The binder, a helical miniprotein of 87 residues, covered one face of a SiaC family regulatory phosphoprotein domain-containing protein from Flavobacteriales. This surface consisted of β-strands bearing aromatic and aliphatic side chains, bordered by polar, largely acidic loops and a helical segment.

Target sequence: MKFHNLCIGTNGSFEVYQKITNLLGVNPNEEEGFEIWTYQVVTYEEDEYFDYINAFLNLLEPNFEKLKDLNIYQEDVTIWLFYEYEKQCSMSFNPQETKRLGESGVSLNIDCIKKEIYK

Starting binder sequence: SSTRQTLSRQVGLLLVKANKFIEIGNTPSAEQTVKEMVELSRELFERNPEAAKRSAKNVAKFFKKKGEEEFAEIFKKLAEEFEELIN

Computed backbone of the complex, before any changes:
């Protein structure tokens, strides 16, 4: 199971939280504002690859200036893959998306957690 | 400042992580992540007491809505401690 997250710091303002939702046009995981506005896309092992880096950058790039008007800078934005894997944590990054990500100034976080017998 | 924003962002990212561990039933990792959140919240308080108080209140609300009463109580008490220290 892969949790693909777009995380945006809000400084705890619910007003800012609502403005991010309206600006990006996607619904966050939680209805109410917290320190982090999070939009999540979940895929399973049998699902087609989700191109989360490009999808999230498509949401962000037209809106960086408006985000700055809300005191949200690229350093407040994190693209986060939480990857619960069964056998192997395998991923690849092509040169175009790594260049785009580097130029965007946003962070990429990756957590790979092996699915264990802890339930 | 960017330092204050960075620490507040890090607490928020730890909350997202703790919630993922809760959702998948990894209680030990959720508890460890919450301990890290407390430590980082105290560091945030040294730099921006009002931001630390606000963050702790928001985290407490989040956990209360999730039904995580013990985690919610931790951050409620932390927010009360920070408010006392500010006053």
């Amino acid at each position: 199971m892969k949790f693909h997250n777009l995380c945006i710091g809000t400084n705890g303002s619910f007003e800012v939280y609502q403005k991010i939702t309206n600006l990006l046009g996607v619904n966050p995981n939680e209805e109410e504002g917290f320190e982090i506005w999070t939009y999540q896309v979940v895929t399973y092992e049998e699902d087609e690859y989700f191109d989360y880096i490009n999808a999230f950058l498509n949401l962000l790039e037209p809106n960086f200036e408006k985000l700055k008007d809300l005191n949200i800078y690229q350093e407040d934005v994190t693209i986060w893959l939480f990857y619960e894997y069964e056998k192997q944590c395998s991923m690849s990054f092509n040169p175009q998306e790594t260049k785009r990500l580097g130029e965007s100034g946003v962070s990429l976080n990756i957590d790979c957690i092996k699915k264990e017998i802890y339930k | 400042s960017s330092t204050r924003q960075t620490l507040s962002r890090q607490v928020g990212l730890l909350l997202v992580k703790a919630n993922k561990f809760i959702e998948i039933g990894n209680t030990p990792s959720a508890e460890q992540t919450v301990k890290e959140m407390v430590e980082l919240s105290r560091e945030l308080f040294e730099r921006n007491p009002e931001a630390a108080k606000r963050s702790a209140k928001n985290v407490a609300k989040f956990f209360k809505k999730k039904g995580e009463e013990e985690f919610a109580e931790i951050f409620k008490k932390l927010a009360e401690e920070f408010e006392e220290l500010i006053n």

The binder laid helix 1 across the strands and set helix 3 beside an acidic loop. Each variant was made by substitution in the best binder so far, termed the parent. All structures, and all gains, losses and ties in binding, were estimated by computation rather than measured.

## S2N+G25I

Binder Ser2, at the N-terminus, had no stable partner, and Gly25, in the loop after helix 1, only grazed target Tyr118. Together, the substitutions pushed predicted binding sharply downward. No reliable complex was obtained, and the two effects could not be separated.

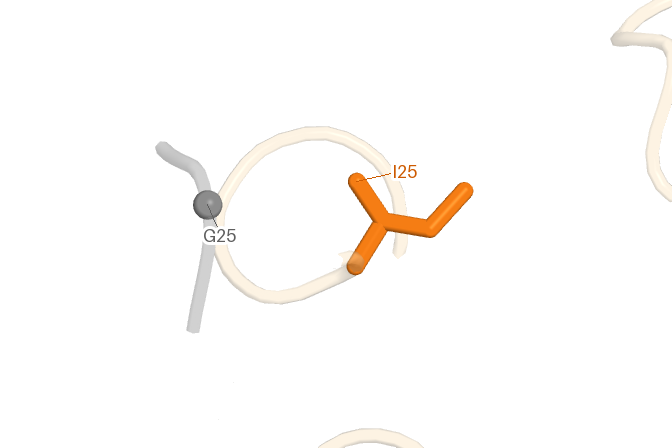
G25I is overlaid on the parent's pose with the old residue in gray and the new in orange, and no target residue, otherwise shown in blue, is near enough to appear. Dashes in these pictures mark polar contacts in a single prediction; a bond that most other predictions lack is treated as absent in the text.

## V16I+K17F

In binder helix 1, Val16 lay against target Ile36 and Trp80, while Lys17 rested on Trp80 and formed a salt bridge with Asp111. When binding was modelled, the result was a large loss relative to the parent. The variant could not be placed with confidence. Phenylalanine cannot form the salt bridge, which may have contributed.

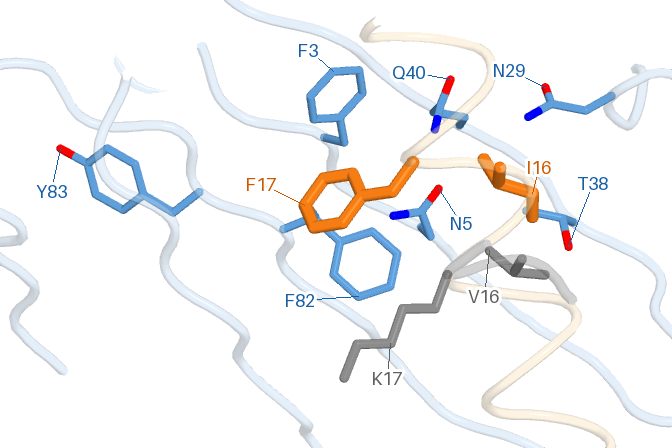
V16I+K17F is shown with target residues including Phe3, Thr38 and Phe82.

## S2Y

Binder Ser2, which lacked a steady contact, was replaced by tyrosine. This seemed to leave predicted affinity intact. The ring reached target Glu75, and binder Lys17 gained contact with target Phe82 as Val16 lost Trp80. A contact from a probably mobile terminus may have been worth little, and the parent was kept.

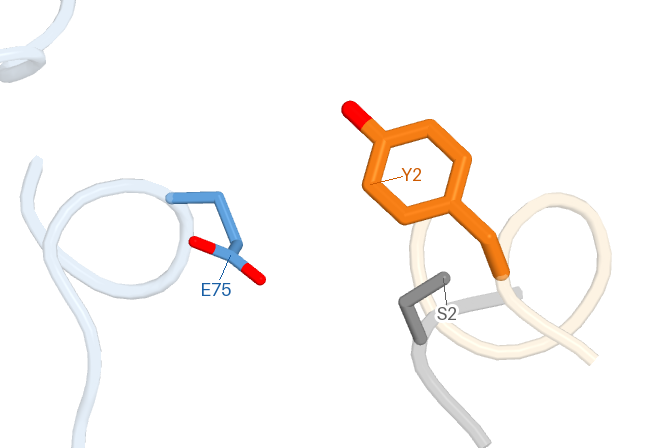
S2Y is shown with target Glu75.

## V16I

Binder Val16, seated on target Ile36 and Trp80, was now changed alone. In silico, affinity was on par with the parent, which was retained. Isoleucine kept both partners and also reached target Phe34. Since the extra methylene was tolerated, suspicion for the earlier double variant fell mainly on K17F.

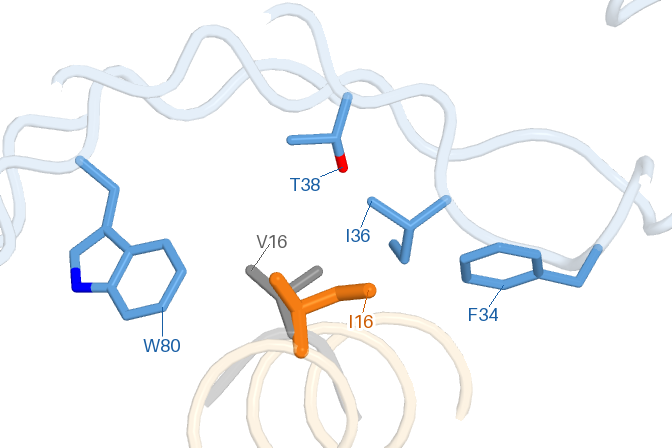
V16I is shown with target Phe34, Ile36, Thr38 and Trp80.

## L13F

Leu13, midway along binder helix 1, nestled against target Cys7, Ile36 and Trp80. With the parent as the baseline, L13F left computed affinity about level. Phenylalanine met the same residues, suggesting that this hydrophobic patch accepted a ring without rewarding it. Leucine was kept.

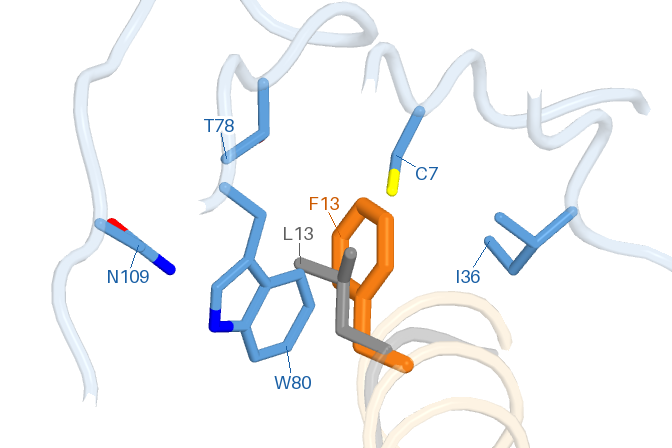
L13F is shown with target residues including Cys7, Ile36 and Trp80.

## G25L+F62R

Binder Gly25 lay at the fringe, near target Tyr118, and Phe62 in helix 3 leaned on target Glu30 and Phe34. The pair drove predicted binding steeply downward, leaving no dependable pose. Arginine might have suited the acidic loop, but its own effect could not be distinguished from that of replacing the glycine.

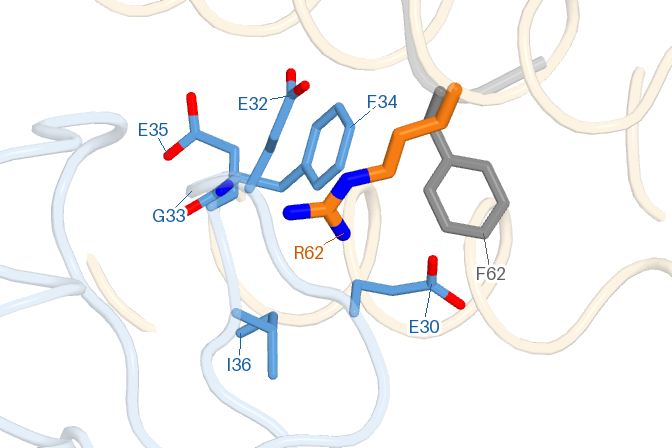
F62R is overlaid on the parent's pose near target residues including Glu30, Glu32 and Phe34.

## G25Y

Binder Gly25, with its marginal contact to target Tyr118, was changed alone. Modelling showed a large loss of binding relative to the parent and gave no convincing complex. So faint a contact did not explain this. Glycine can adopt backbone angles unfavorable to other residues and may have been needed to end helix 1, which would also fit the isoleucine and leucine variants.

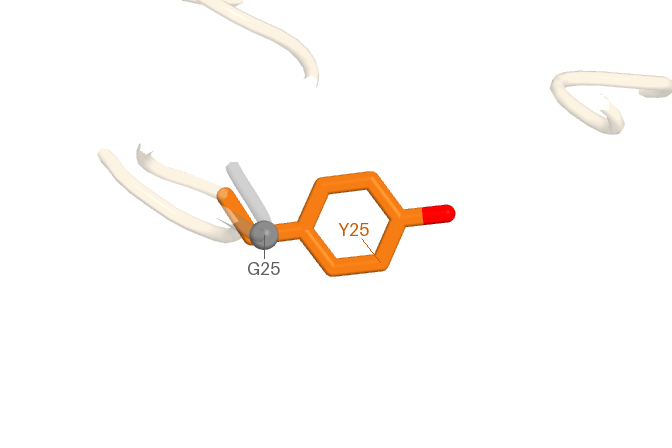
G25Y is shown with no target residue close enough to be drawn.

## L13G

This substitution removed the binder side chain that covered target Cys7, Ile36 and Trp80. It appeared to diminish predicted affinity greatly, and the binding mode became uncertain. Unlike leucine or phenylalanine, glycine probably left the hydrophobic patch unfilled and may also have loosened the helix.

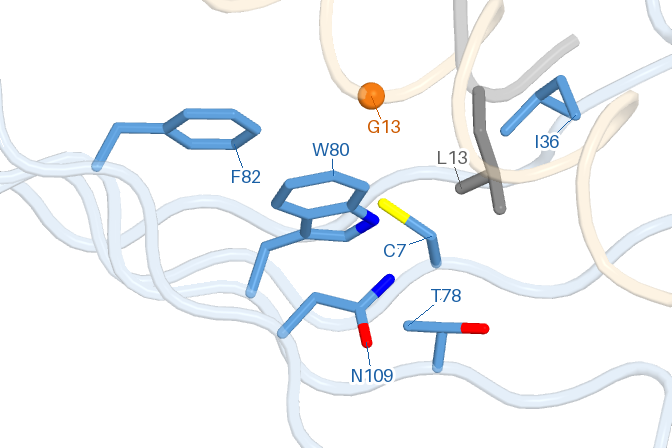
L13G is shown with target residues including Cys7, Ile36 and Trp80.

## I24Y

Ile24, at the end of binder helix 1, touched target Phe3. In silico, the variant's affinity declined relative to the parent. Tyrosine kept Phe3 and added target Met1, but binder Leu13 lost contact with target Ile36. The larger ring may have gained at the periphery by disturbing the central packing.

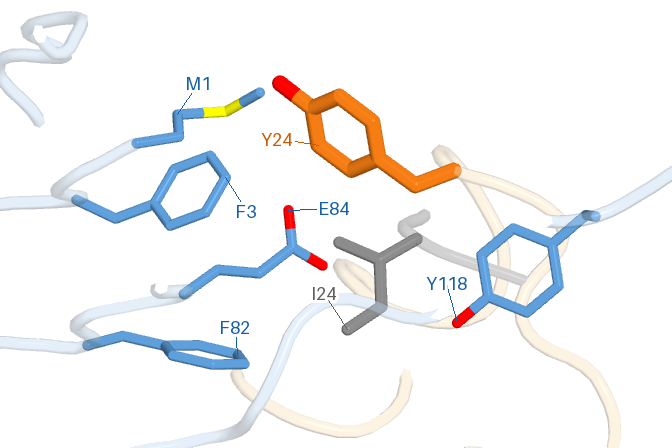
I24Y is shown with target residues including Met1, Phe3 and Phe82.

## K17V

Binder Lys17 lay along target Trp80 and paired with Asp111. Against the parent, K17V lowered computed affinity, and no trustworthy pose emerged. Lysine offers a long aliphatic stem for the indole and a charged tip for the carboxylate. Neither valine nor the earlier phenylalanine supplied both, a plausible reason for both losses.

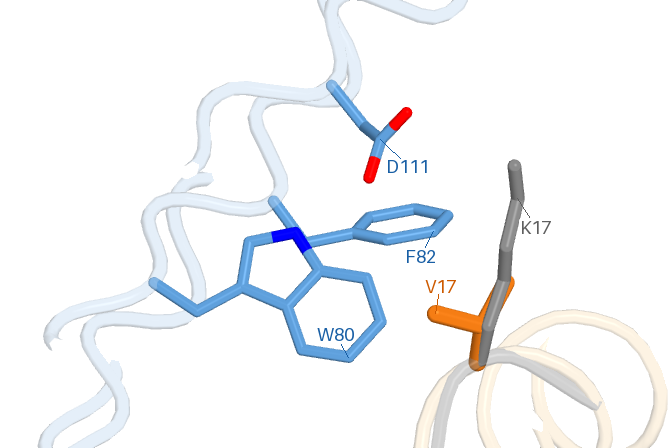
K17V is overlaid on the parent's pose with target Trp80, Phe82 and Asp111.

## L13P

Proline replaced binder Leu13, the partner of target Cys7, Ile36 and Trp80. Predicted binding fell steeply, and the model settled on no reliable arrangement. Lacking a backbone amide hydrogen, proline probably distorted helix 1 while also covering less of the patch.

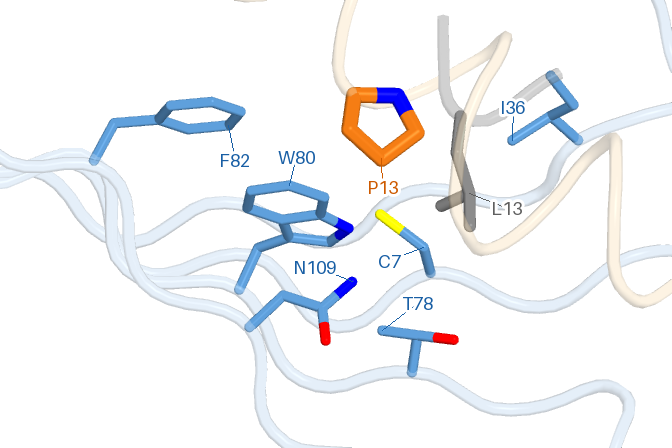
L13P is shown with target residues including Cys7, Ile36 and Trp80.

## R9V+K20R

In binder helix 1, Arg9 touched target Asp76 and hydrogen-bonded to the Glu75 backbone, while Lys20 lay on target Phe3 and Phe82. Modelled binding showed a gain over the parent, and this variant took its place. Val9 kept only Asp76, and Arg20 kept both rings. Binder Gln5 gained a hydrogen bond to target Thr78, and Arg54 reached target Gly12. A flat guanidinium group may suit the aromatic surface, but neither substitution was tested alone.

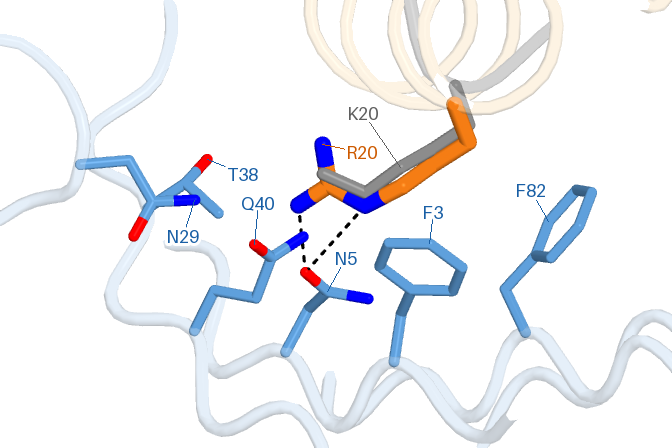
K20R is shown with target residues including Phe3, Asn5 and Phe82.

## F21I+R54Y

Binder Phe21 contacted target Phe82. Arg54, in helix 3, touched target Asn11 and Gly12, hydrogen-bonded to the Asn11 backbone and formed a salt bridge with Glu35. The substitutions seemed to weaken predicted affinity severely, and no credible complex resulted. Loss of the aromatic pairing, the positive charge or both could have been responsible.

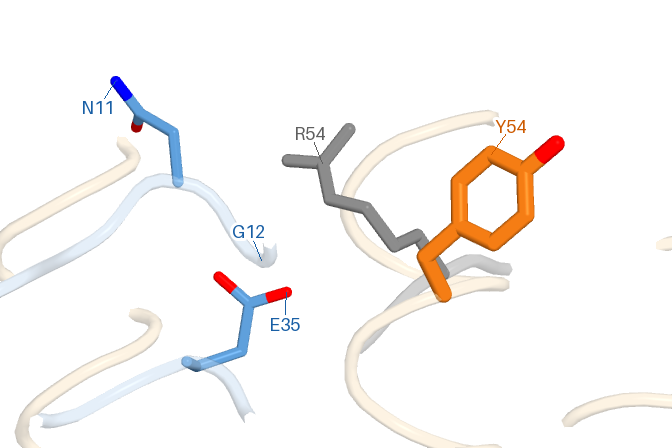
R54Y is overlaid on the parent's pose with target Asn11, Gly12 and Glu35.

## S8R

Ser8, early in binder helix 1, hydrogen-bonded to target Glu35. In silico, the variant's affinity improved over the parent, and S8R was carried forward. Arginine formed a salt bridge with Glu35 and hydrogen-bonded to both the side chain and backbone of target Asn11. Binder Arg54 gave up its bonds to Glu35 and the Asn11 backbone, suggesting that position 8 served this site better.

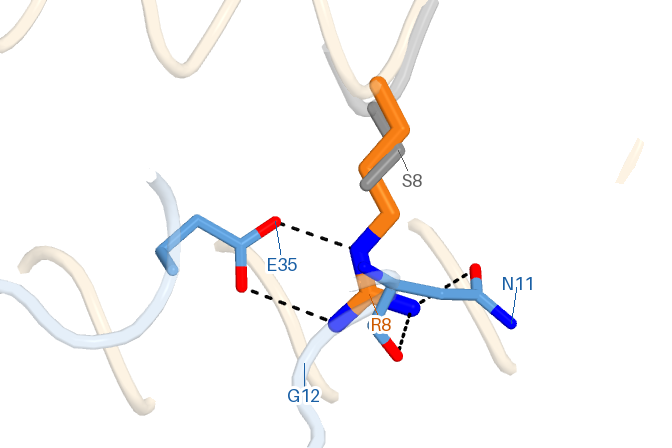
S8R is shown with target Asn11, Gly12 and Glu35.

## V9N+G12A

Binder Val9 touched target Asp76, and binder Gly12 only brushed target Ile36. With the parent as the baseline, the pair raised predicted affinity, and both were adopted. The pose shifted, with Asn9 meeting target Gly9 and hydrogen-bonding to the backbone of Thr10 and Asn11, and Ala12 resting on target Glu35 and Ile36. Binder Gln5 moved from target Thr78 to Asp76, and Leu13 lost Cys7. Asparagine plausibly satisfied exposed loop backbone while alanine filled a gap and steadied the helix, although their shares were unresolved.

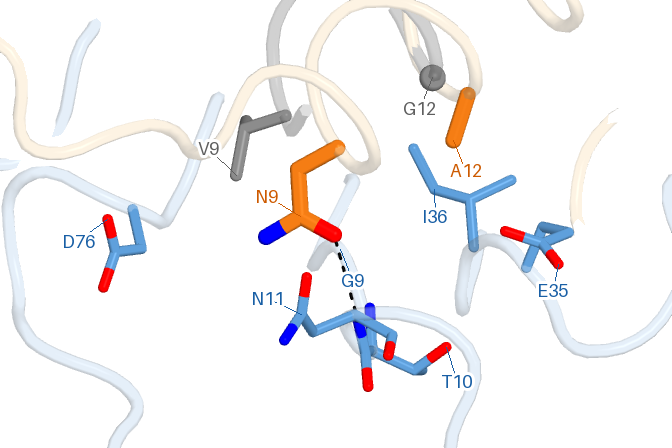
V9N+G12A is shown with target residues including Thr10, Asn11, Glu35 and Ile36.

## R8D+R20N

Binder Arg8 touched target Asn11 and Gly12 and paired with Glu35, while Arg20 lay on target Phe3 and Phe82 and paired with Glu32. Replacing them pushed computed binding far downward. In a shifted pose, Asp8 had no stable partner, and Asn20 kept the rings but not the salt bridge. Binder Arg54 regained target Glu35, evidently without compensating. Removing positive charge and adding a carboxylate probably suited this acidic rim poorly.

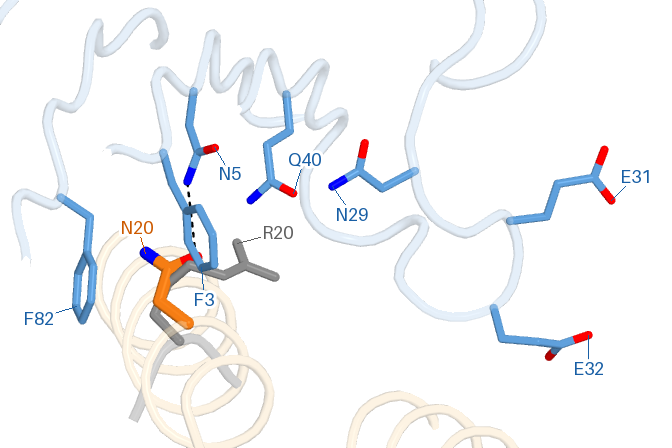
R20N is shown with target residues including Phe3, Glu32 and Phe82.

## R4A

Arg4, near the start of binder helix 1, touched target Glu75 without forming a salt bridge. The modelled result was a gain in binding over the parent, and R4A was carried forward. Alanine made no steady contact, but binder Ser1 now met target Tyr73 and bonded through its backbone to Glu75. Binder Gln5 shifted from target Asp76 to Asn11, and Thr6 lost its bond to Asn11. The benefit was probably indirect, with the smaller side chain letting the N-terminus settle.

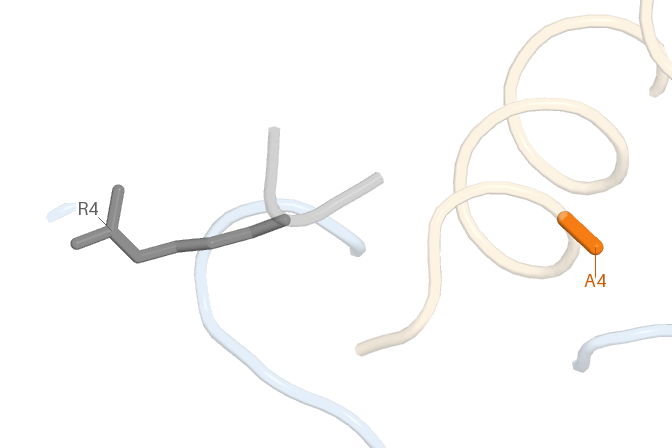
R4A is shown with the previous binder overlaid on the new pose and no target residue close enough to be drawn.

## N58Y

Asn58, in binder helix 3, touched and hydrogen-bonded to target Glu35. N58Y appeared to leave predicted affinity essentially unchanged, so asparagine stayed. Tyrosine lay against target Phe34 and Glu35 and bonded to their backbone. These gains may have been offset in helix 1, where binder Asn19 lost target Glu31, Arg20 lost Trp80, Ile24 lost Phe3, and Glu23 approached the like-charged Glu32.

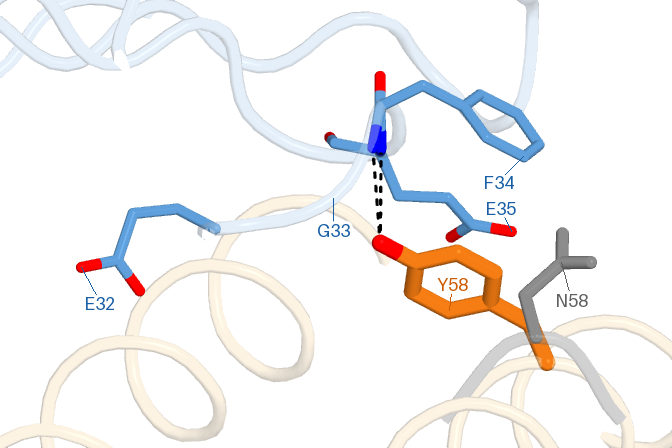
N58Y is shown with target Glu32, Gly33, Phe34 and Glu35.

## F21W

Binder Phe21 sat against target Phe82 and Ile113. In silico, the variant's affinity matched that of the parent, which was retained. Tryptophan kept the same partners, while binder Arg20 lost its salt bridge to target Glu32 and Ile24 lost Phe3. The larger ring apparently fitted but added nothing useful.

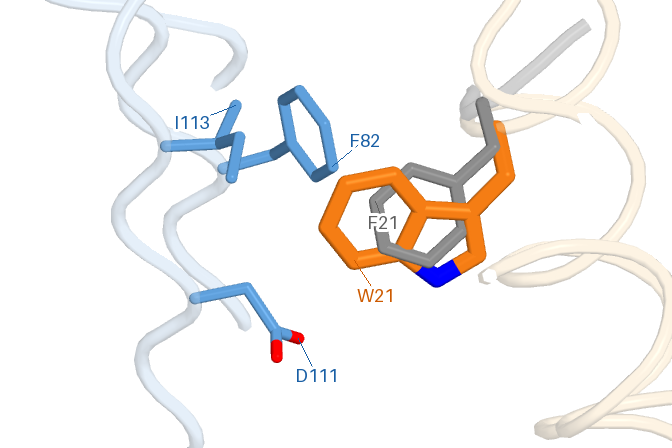
F21W is shown with target Phe82, Asp111 and Ile113.

## What the predictions favored

The best design was the R4A variant, carrying R4A+S8R+R9N+G12A+K20R relative to the start. Its predicted binding was far better than the starting binder's, and its interface was modelled with confidence.

Final binder sequence: SSTAQTLRNQVALLLVKANRFIEIGNTPSAEQTVKEMVELSRELFERNPEAAKRSAKNVAKFFKKKGEEEFAEIFKKLAEEFEELIN

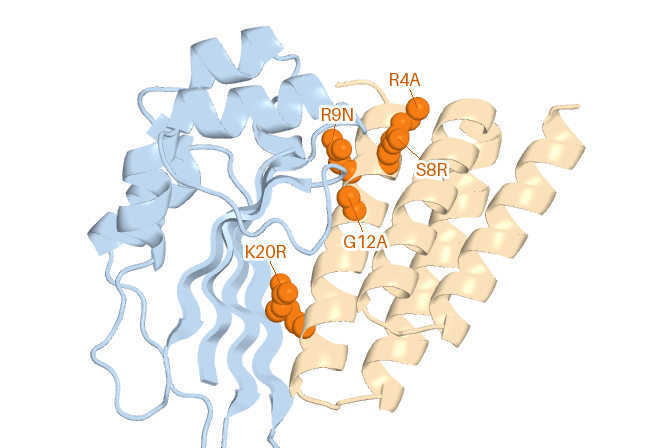
The final complex is shown with the target in pale blue, the binder in pale orange and the side chains that differ from the start as orange spheres.

The predictions favored a hydrophobic stripe along helix 1. Binder Leu13 and Val16 covered the patch around target Ile36 and Trp80, while Phe21 and Ile24 covered the region of Phe82. Larger side chains brought no gain at these positions: they were tolerated at 13, 16 and 21, but tyrosine was unfavorable at 24.

Around this stripe, the models favored long, positively charged side chains, with binder Arg8 facing target Glu35, Lys17 spanning Trp80 and Asp111, and Arg20 spanning the aromatic rings and Glu32. Asn9, bonded to target loop backbone, and the compact Ala12 were favored as a pair, and alanine was preferred to arginine at position 4. Binder Asn58, Phe62 and Lys66 completed the interface along the acidic loop, although their individual importance was not established.

The predictions argued against glycine or proline at binder position 13, a hydrophobic replacement for Lys17, the joint loss of Arg8 and Arg20 or of Phe21 and Arg54, and a bulky residue in place of Gly25.